User: A methionine lies on one of the strands of limonene-1,2-epoxide hydrolase, in a nonpolar patch bordered by charged side chains. That patch is the site for a 74-residue minibinder.

The target sequence is: MSESGVRPEMTTNIQKVEAFVAAWNEGNAAHIIAAFAPDAIYHNIPMPAVEGKDQIAGTIQGLLAAMTEIDWRIMAIAQAGDGSVLTERVDAFVMGGQRISLPVMGIFEFRDGSIRRWADYFDLESYQRQLAGTTAAE

The starting binder is: MSQAEKVSKRSLNFQKHILRVIQKIINNPDPRDVEIAEFYLEMLLKLVTEEEIKELYDEDEREAFELIVKIFNQ

Modelled complex:
């Protein structure tokens, strides 16, 4: 087994993102929030970014209070040369009595082992239709 | 396969998927899709290397990449 410069007690950025997604699936707000740098940015495009770990924590707690049966699945994952991790996911959960399934593309930028920026894109119209109980747009 | 090689293989597959998504958007443009395409391009540019484009993209993929970069970077 070749060494990639990672010591046994270190975790790769890909492994950190896998654990982060697992924390969402467990509803573990503390582990999710702990992953962020103090000055991190959380951005669901095209909505305004949420800046700073304290404001991000409030957002995460609100989301977890509204979501049940969380089943986020990583379909593809890659690390960029700058240490960023990119994911293609399907994020499934129940909200407002509706079962939601959203394809998501995400970027996780890291600084000193913590998430400095998490940006996701998903189709907002599809999400809104699923929440209302109608089928996704053609 | 080493960890570095696994990461590179995952990245190349991801790049080609992203490229196809952007191509679809620019061939059927919608104002709502411009921000989406810019985000996907941000992802692609984080992953791509000149070596991969030269050696692992086919001719159509290289042409698509060059056109996409030109459209969005002026």

How do the two meet?

Expert: The binder's first two helices cover that methionine, the target's M105, and its neighbours L86 and I107, while binder charges pair with the rim. All structures and outcomes here are computed, with each edit's effect deduced from a prediction of the interface rather than measured. Each variant is compared with the parent, the best design so far.

User: Choose a label for F39L with K46E: beneficial, detrimental or neutral.

Expert: Strongly detrimental, by prediction. The binder's F39, on helix 2, lies against target I45, M105, I107, A119 and Y121, and its K46 forms salt bridges with target D82 and E109. The variant has no reliable placement. Leucine covers less surface and glutamate would face like charges, so either could be responsible.

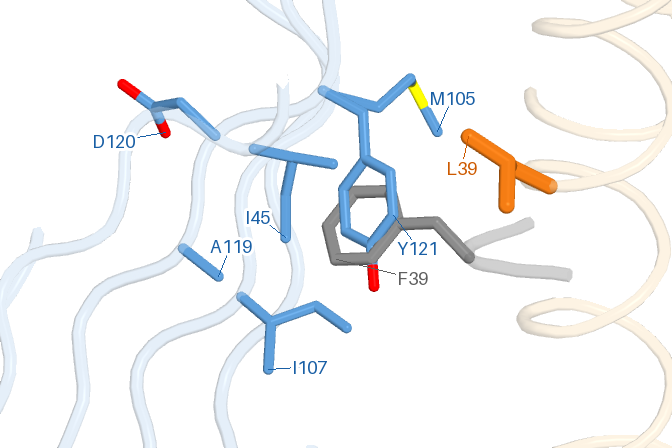
F39L beside target I45, M105, I107 and Y121, with the old side chain gray, the new one orange and target residues blue. The close-ups each come from a single predicted structure, whose polar contacts are dashed; the text goes by what most predictions agree on, which may be fewer bonds.

User: Real talk, is F14Q with R32Q bad news for binding?

Expert: Yes, predicted binding suffers badly, and the docking becomes uncertain. The binder's F14, on helix 1, covers target A76, I77, A78, L86, T87, E88 and M105. Glutamine would put a polar amide on that largely nonpolar surface, while R32Q removes the charge that pairs with target E125.

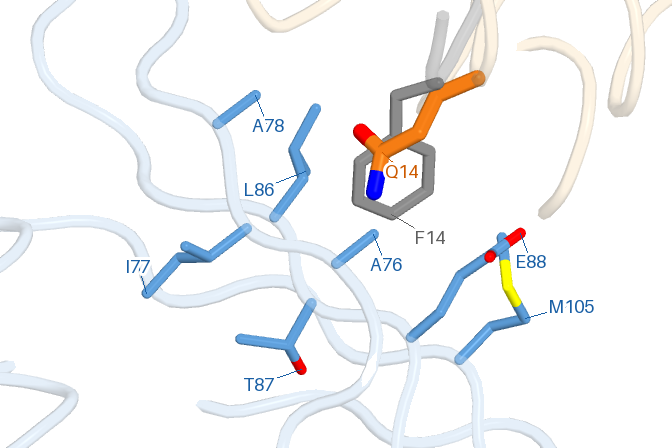
F14Q with target A76, A78, L86 and M105.

User: Summarise the consequence of F14Y with F39R.

Expert: Greatly reduced binding is predicted, with no trustworthy arrangement of the complex. One of the binder's broadly contacting rings gains a hydroxyl and the other gives way to a charge. Burying either group without a partner is usually costly.

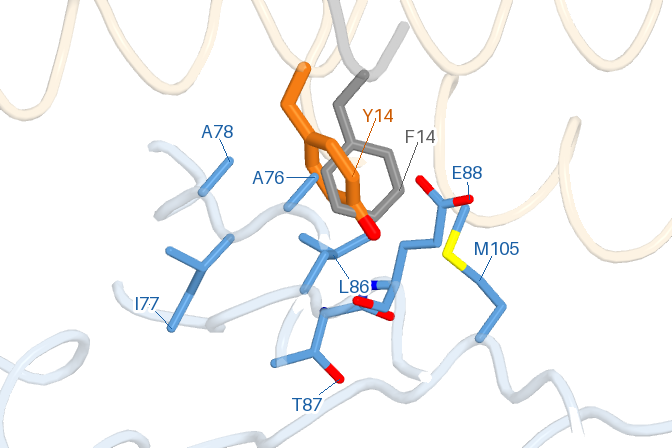
F14Y with target I77, L86, E88 and M105.

User: Is F14Y with I18K a stronger binder than the parent, or a weaker one?

Expert: A far weaker one in the prediction, and its position is unresolved. The binder's I18 only grazes target M105, but lysine would bring a charge near it. Tyrosine at 14 is suspect again, though it is not tested alone.

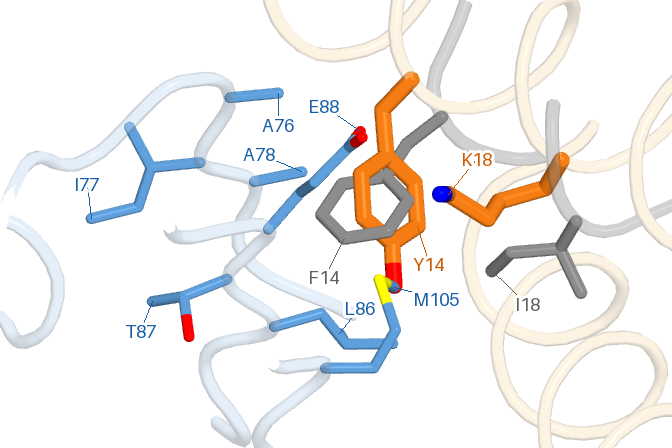
F14Y and I18K near target A76, L86 and M105.

User: If S2H and M43F went in, would the complex be more or less stable?

Expert: Much less stable, as modelled, with no dependable fit. The binder's S2 is in a loop without lasting target contact, whereas its M43, on helix 2, nestles against target L86, M105 and I107. A rigid ring may not fit where flexible methionine does.

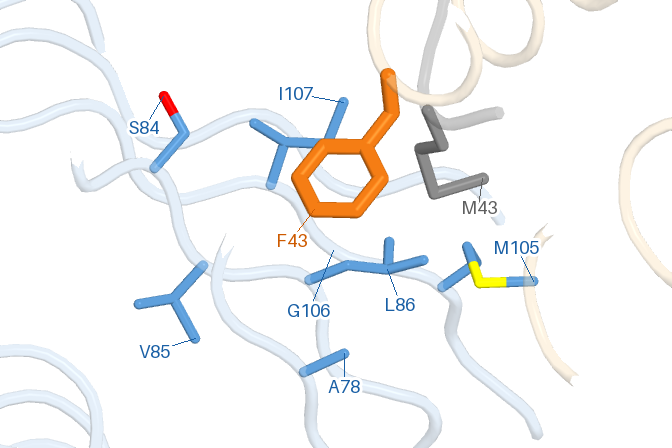
M43F among target L86, M105 and I107.

User: Which label suits S2E with E42Q?

Expert: Detrimental is the prediction, and the binding mode is unclear. The binder's E42 rests on target I107 and pairs with R117, although it also sits near the negative E109. Neutral glutamine would give up both attraction and repulsion, so the attraction may matter more, unless S2E is the cause.

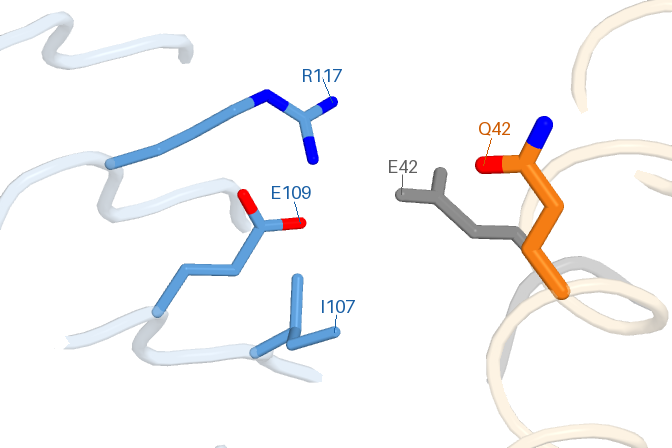
E42Q beside target I107, E109 and R117.

User: Is I36L with F39Y bad news?

Expert: Yes, computed binding falls sharply and no convincing complex emerges. Leucine reshapes the binder side chain that touches target Y121. Tyrosine keeps the ring at 39 but adds a hydroxyl, for which there may be no room or partner.

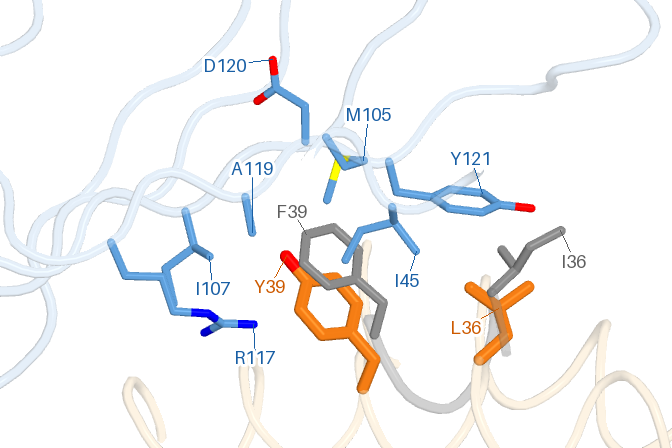
F39Y and I36L with target I45, I107, A119 and Y121.

User: What is the upshot of Y40F with L47M?

Expert: Reduced predicted binding, with the placement in doubt. The binder's Y40 leans on target M105, and its L47 on A80 and L86. Both replacements are hydrophobic, so the missing hydroxyl or the loss of leucine's branched shape may matter.

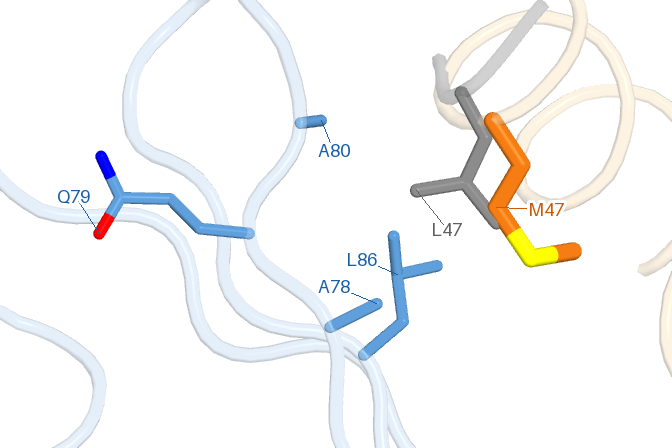
L47M beside target A80 and L86.

User: Stronger or weaker with S2D and F39L?

Expert: Far weaker, as computed, and without a settled orientation. F39L now comes with only an edit away from the interface, which suggests that leucine cannot replace the ring's reach from target I45 across to I107.

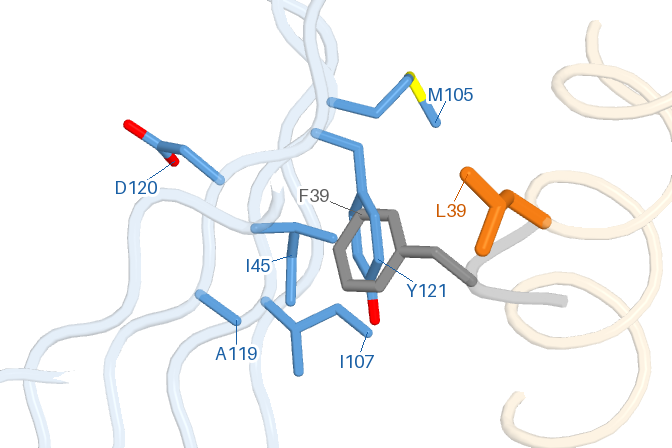
F39L with target I45, I107, A119 and Y121.

User: Would F14M and E42L make the complex more or less stable?

Expert: Less stable in the model, which cannot place the binder with confidence. Methionine keeps position 14 nonpolar, while leucine at 42 cannot form the salt bridge to target R117. This pair alone cannot separate their effects.

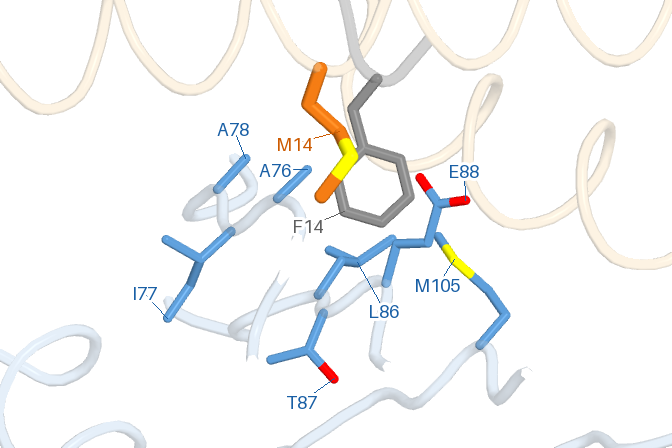
F14M with target A76, I77, A78 and L86.

User: How would you label S2A with L47M?

Expert: Strongly detrimental, by prediction, with uncertain docking. L47M recurs, hinting that leucine suits target A80 and L86 better. The contacts do not explain why the drop exceeds that with Y40F.

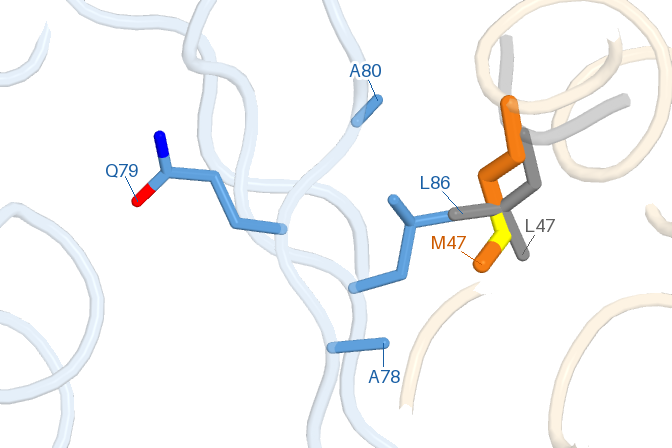
L47M near target A78, Q79, A80 and L86.

User: Honestly, do H17R and K46R hurt?

Expert: No, predicted binding is about the same, so the parent stays. At binder position 17, a hydrogen bond to target E88 becomes a salt bridge. R46 keeps the bridges to D82 and E109, hydrogen bonds to S84 and trades contact with I107 for L86, but approaches the positive R117. Gains and costs may cancel.

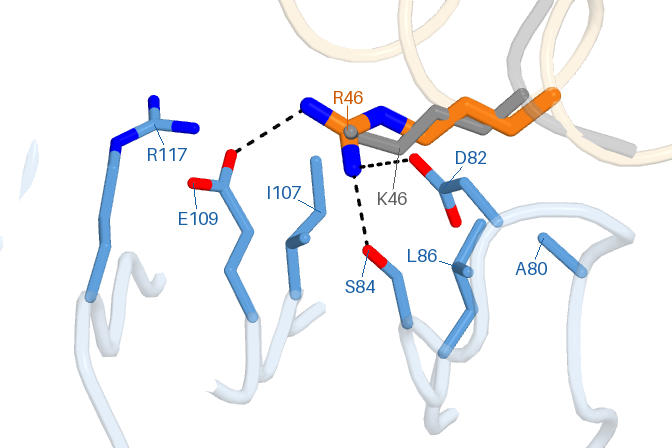
K46R among target D82, S84, E109 and R117.

User: Sum up N13K with F14M.

Expert: Enhanced binding is predicted, and this becomes the parent. Binder position 13 has no lasting target contact before or after. M14 keeps target A76, I77, A78, L86 and T87 but leaves E88 and M105, and the binder's F39 also loses M105. Methionine may adapt better to the strand, or lysine may favor the helix; neither is isolated. Since M14 is accommodated here, E42L looks the likelier cause of the earlier decline.

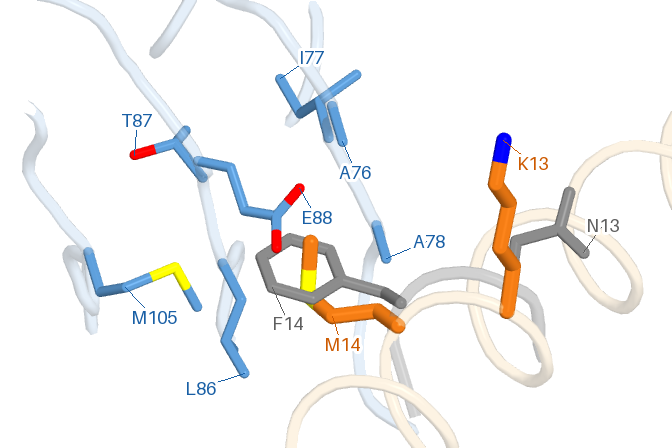
F14M and N13K with target A76, I77, A78, L86 and T87.

User: Is the I36A variant stronger or weaker than this parent?

Expert: Stronger, as predicted, and the edit is carried forward. Alanine still touches target Y121. The binder's F39 regains M105 and adds G106, and its M14 reaches E88, while its Y40 loses Y121. The smaller, helix-friendly side chain plausibly lets helix 2 settle against the strands.

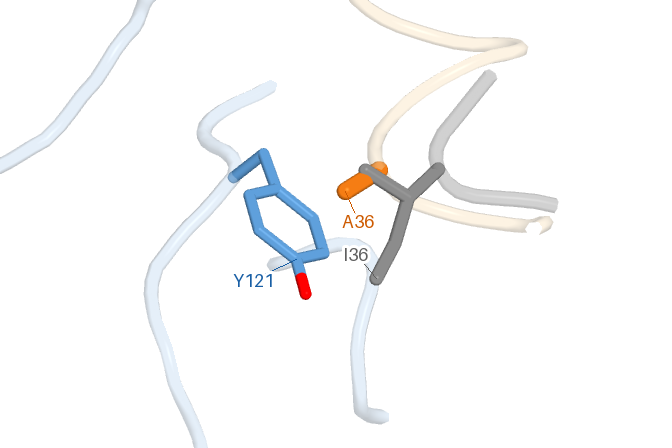
I36A beside target Y121.

User: With V7L and H17I, is the complex more or less stable?

Expert: More stable in the model, and both edits are kept. The binder's L7 brushes target I14 as well as the Q79 that valine grazed. I17 rests against E88, as histidine does in this parent. The binder's R10 gains a hydrogen bond to the backbone of target I77, while its M14 loses E88. Helix 1 may sit better, though neither edit can take sole credit.

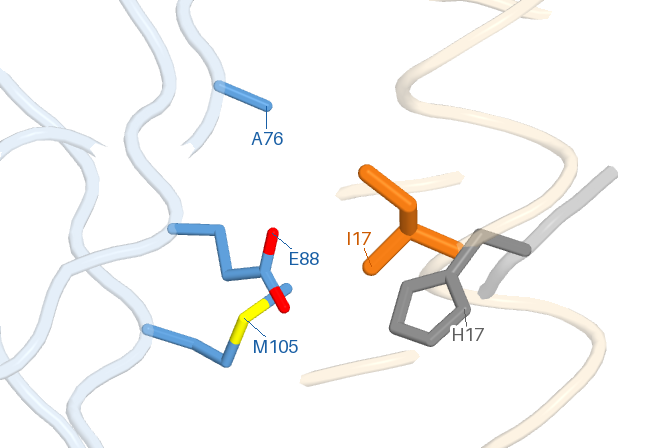
H17I near target A76, E88 and M105.

User: Beneficial, detrimental or neutral for R10F with M43W?

Expert: Severely detrimental is the prediction, with no credible docking. Phenylalanine cannot supply R10's side-chain hydrogen bond to target I77, and tryptophan probably crowds the space by L86, M105 and I107.

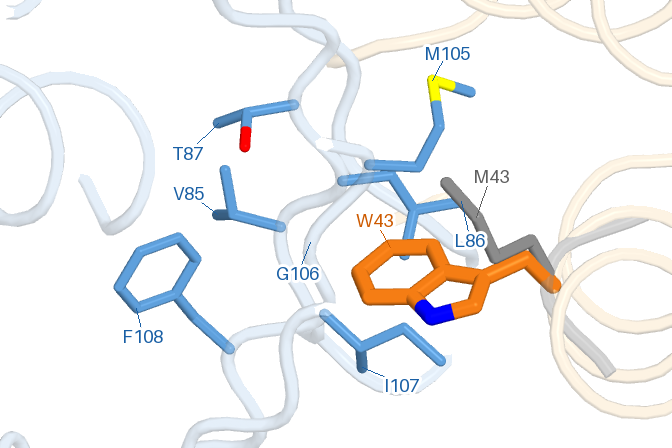
M43W, laid onto the parent's pose, with target L86, M105 and I107.

User: Is S11N with E35N bad news?

Expert: Yes, modelled binding suffers. The binder's N11 skims target A78, as serine did, and now Q79 too. At 35, glutamate lay against target I45, whereas the shorter asparagine merely brushes Y121. That lost contact may matter, as may asparagine's poor fit to helices.

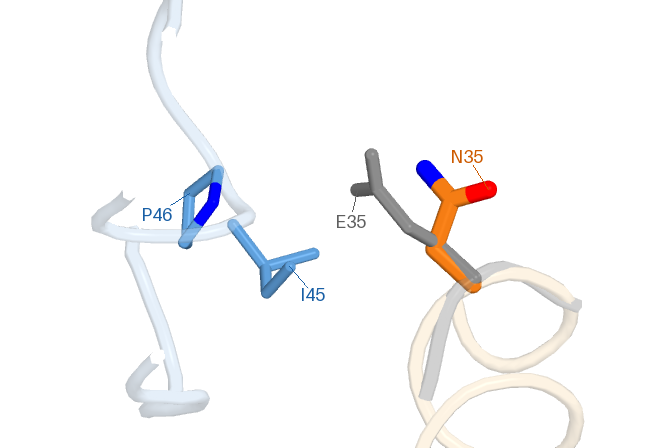
E35N near target I45 and P46.

User: What does M43I do to binding?

Expert: It greatly reduces predicted binding. Isoleucine still meets target L86, M105 and I107, yet the binder's R10 loses its hydrogen bond to I77, its F39 loses D120 and its E42 loses I107. As this edit comes alone, hydrophobicity is evidently not enough. Branching next to the backbone probably disturbs how the helices sit.

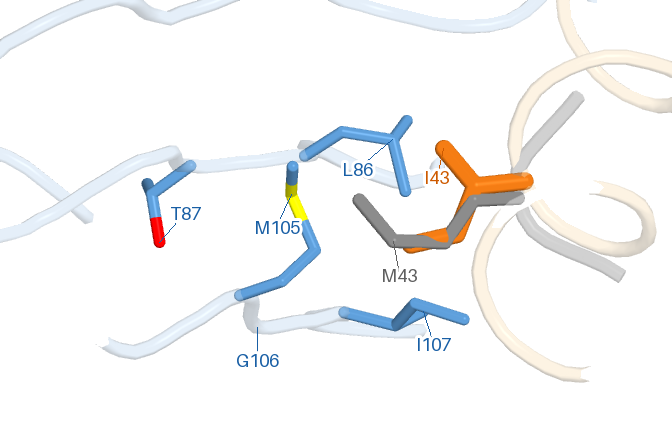
M43I with target L86, M105 and I107.

User: Do M43Y and K46R give a stronger or a weaker binder?

Expert: A much weaker one, by prediction, and the binder shifts. Y43 keeps target L86 and I107 but leaves M105 for S84 and a hydrogen bond with E109. R46 retains only D82. The binder's K13, I17 and I25 pick up target A76, M105 and Y121 respectively, but its R10 loses the bond to I77, its E35 loses I45 and its F39 loses M105. K46R was tolerated earlier, so the bulky tyrosine is the likelier cause.

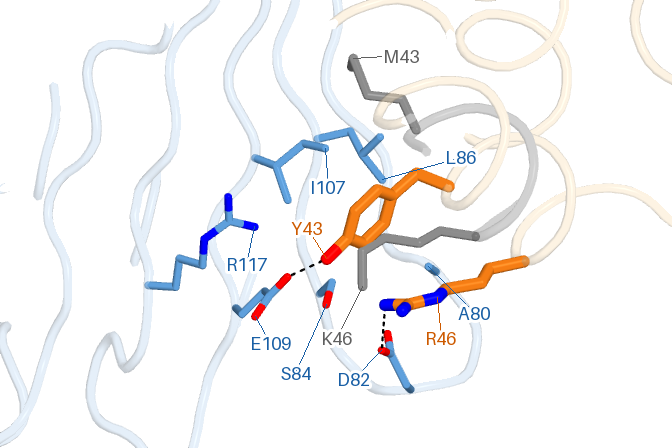
M43Y and K46R with target D82, S84, L86, I107 and E109.

User: Which design comes out best overall?

Expert: The one carrying V7L, N13K, F14M, H17I and I36A. It is predicted to bind far better than the start, with a confidently modelled interface.

Its sequence is: MSQAEKLSKRSLKMQKIILRVIQKIINNPDPRDVEAAEFYLEMLLKLVTEEEIKELYDEDEREAFELIVKIFNQ

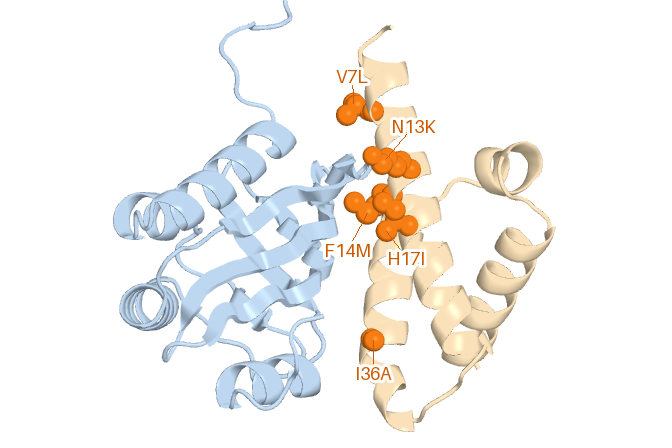
The whole final complex, with the target pale blue, the binder pale orange and side chains that differ from the start as orange spheres.

User: So what does this target want from a binder?

Expert: The predictions favor a closely fitted nonpolar centre. On helix 2, that means phenylalanine at 39 spanning target I45, M105, I107 and Y121, slender methionine at 43 against L86, M105 and I107, and leucine at 47 by A80 and L86. Small alanine is preferred to isoleucine at 36, facing Y121, and Y40 stays against M105.

On helix 1, the best design has methionine at 14 over target A76 to A78 and L86, isoleucine at 17 against E88, and arginine at 10 bonding to the I77 backbone. At the rim, it keeps binder R32 paired with target E125, binder E42 with target R117, a positive side chain at 46 with target D82 and E109, and binder E35 against target I45.

The predictions argue against branched or aromatic replacements at 43, leucine, tyrosine or arginine at 39, polar groups at 14, and removing or reversing the rim charges. Only the effects of I36A and M43I are seen in isolation, so the other preferences are inferred from paired edits.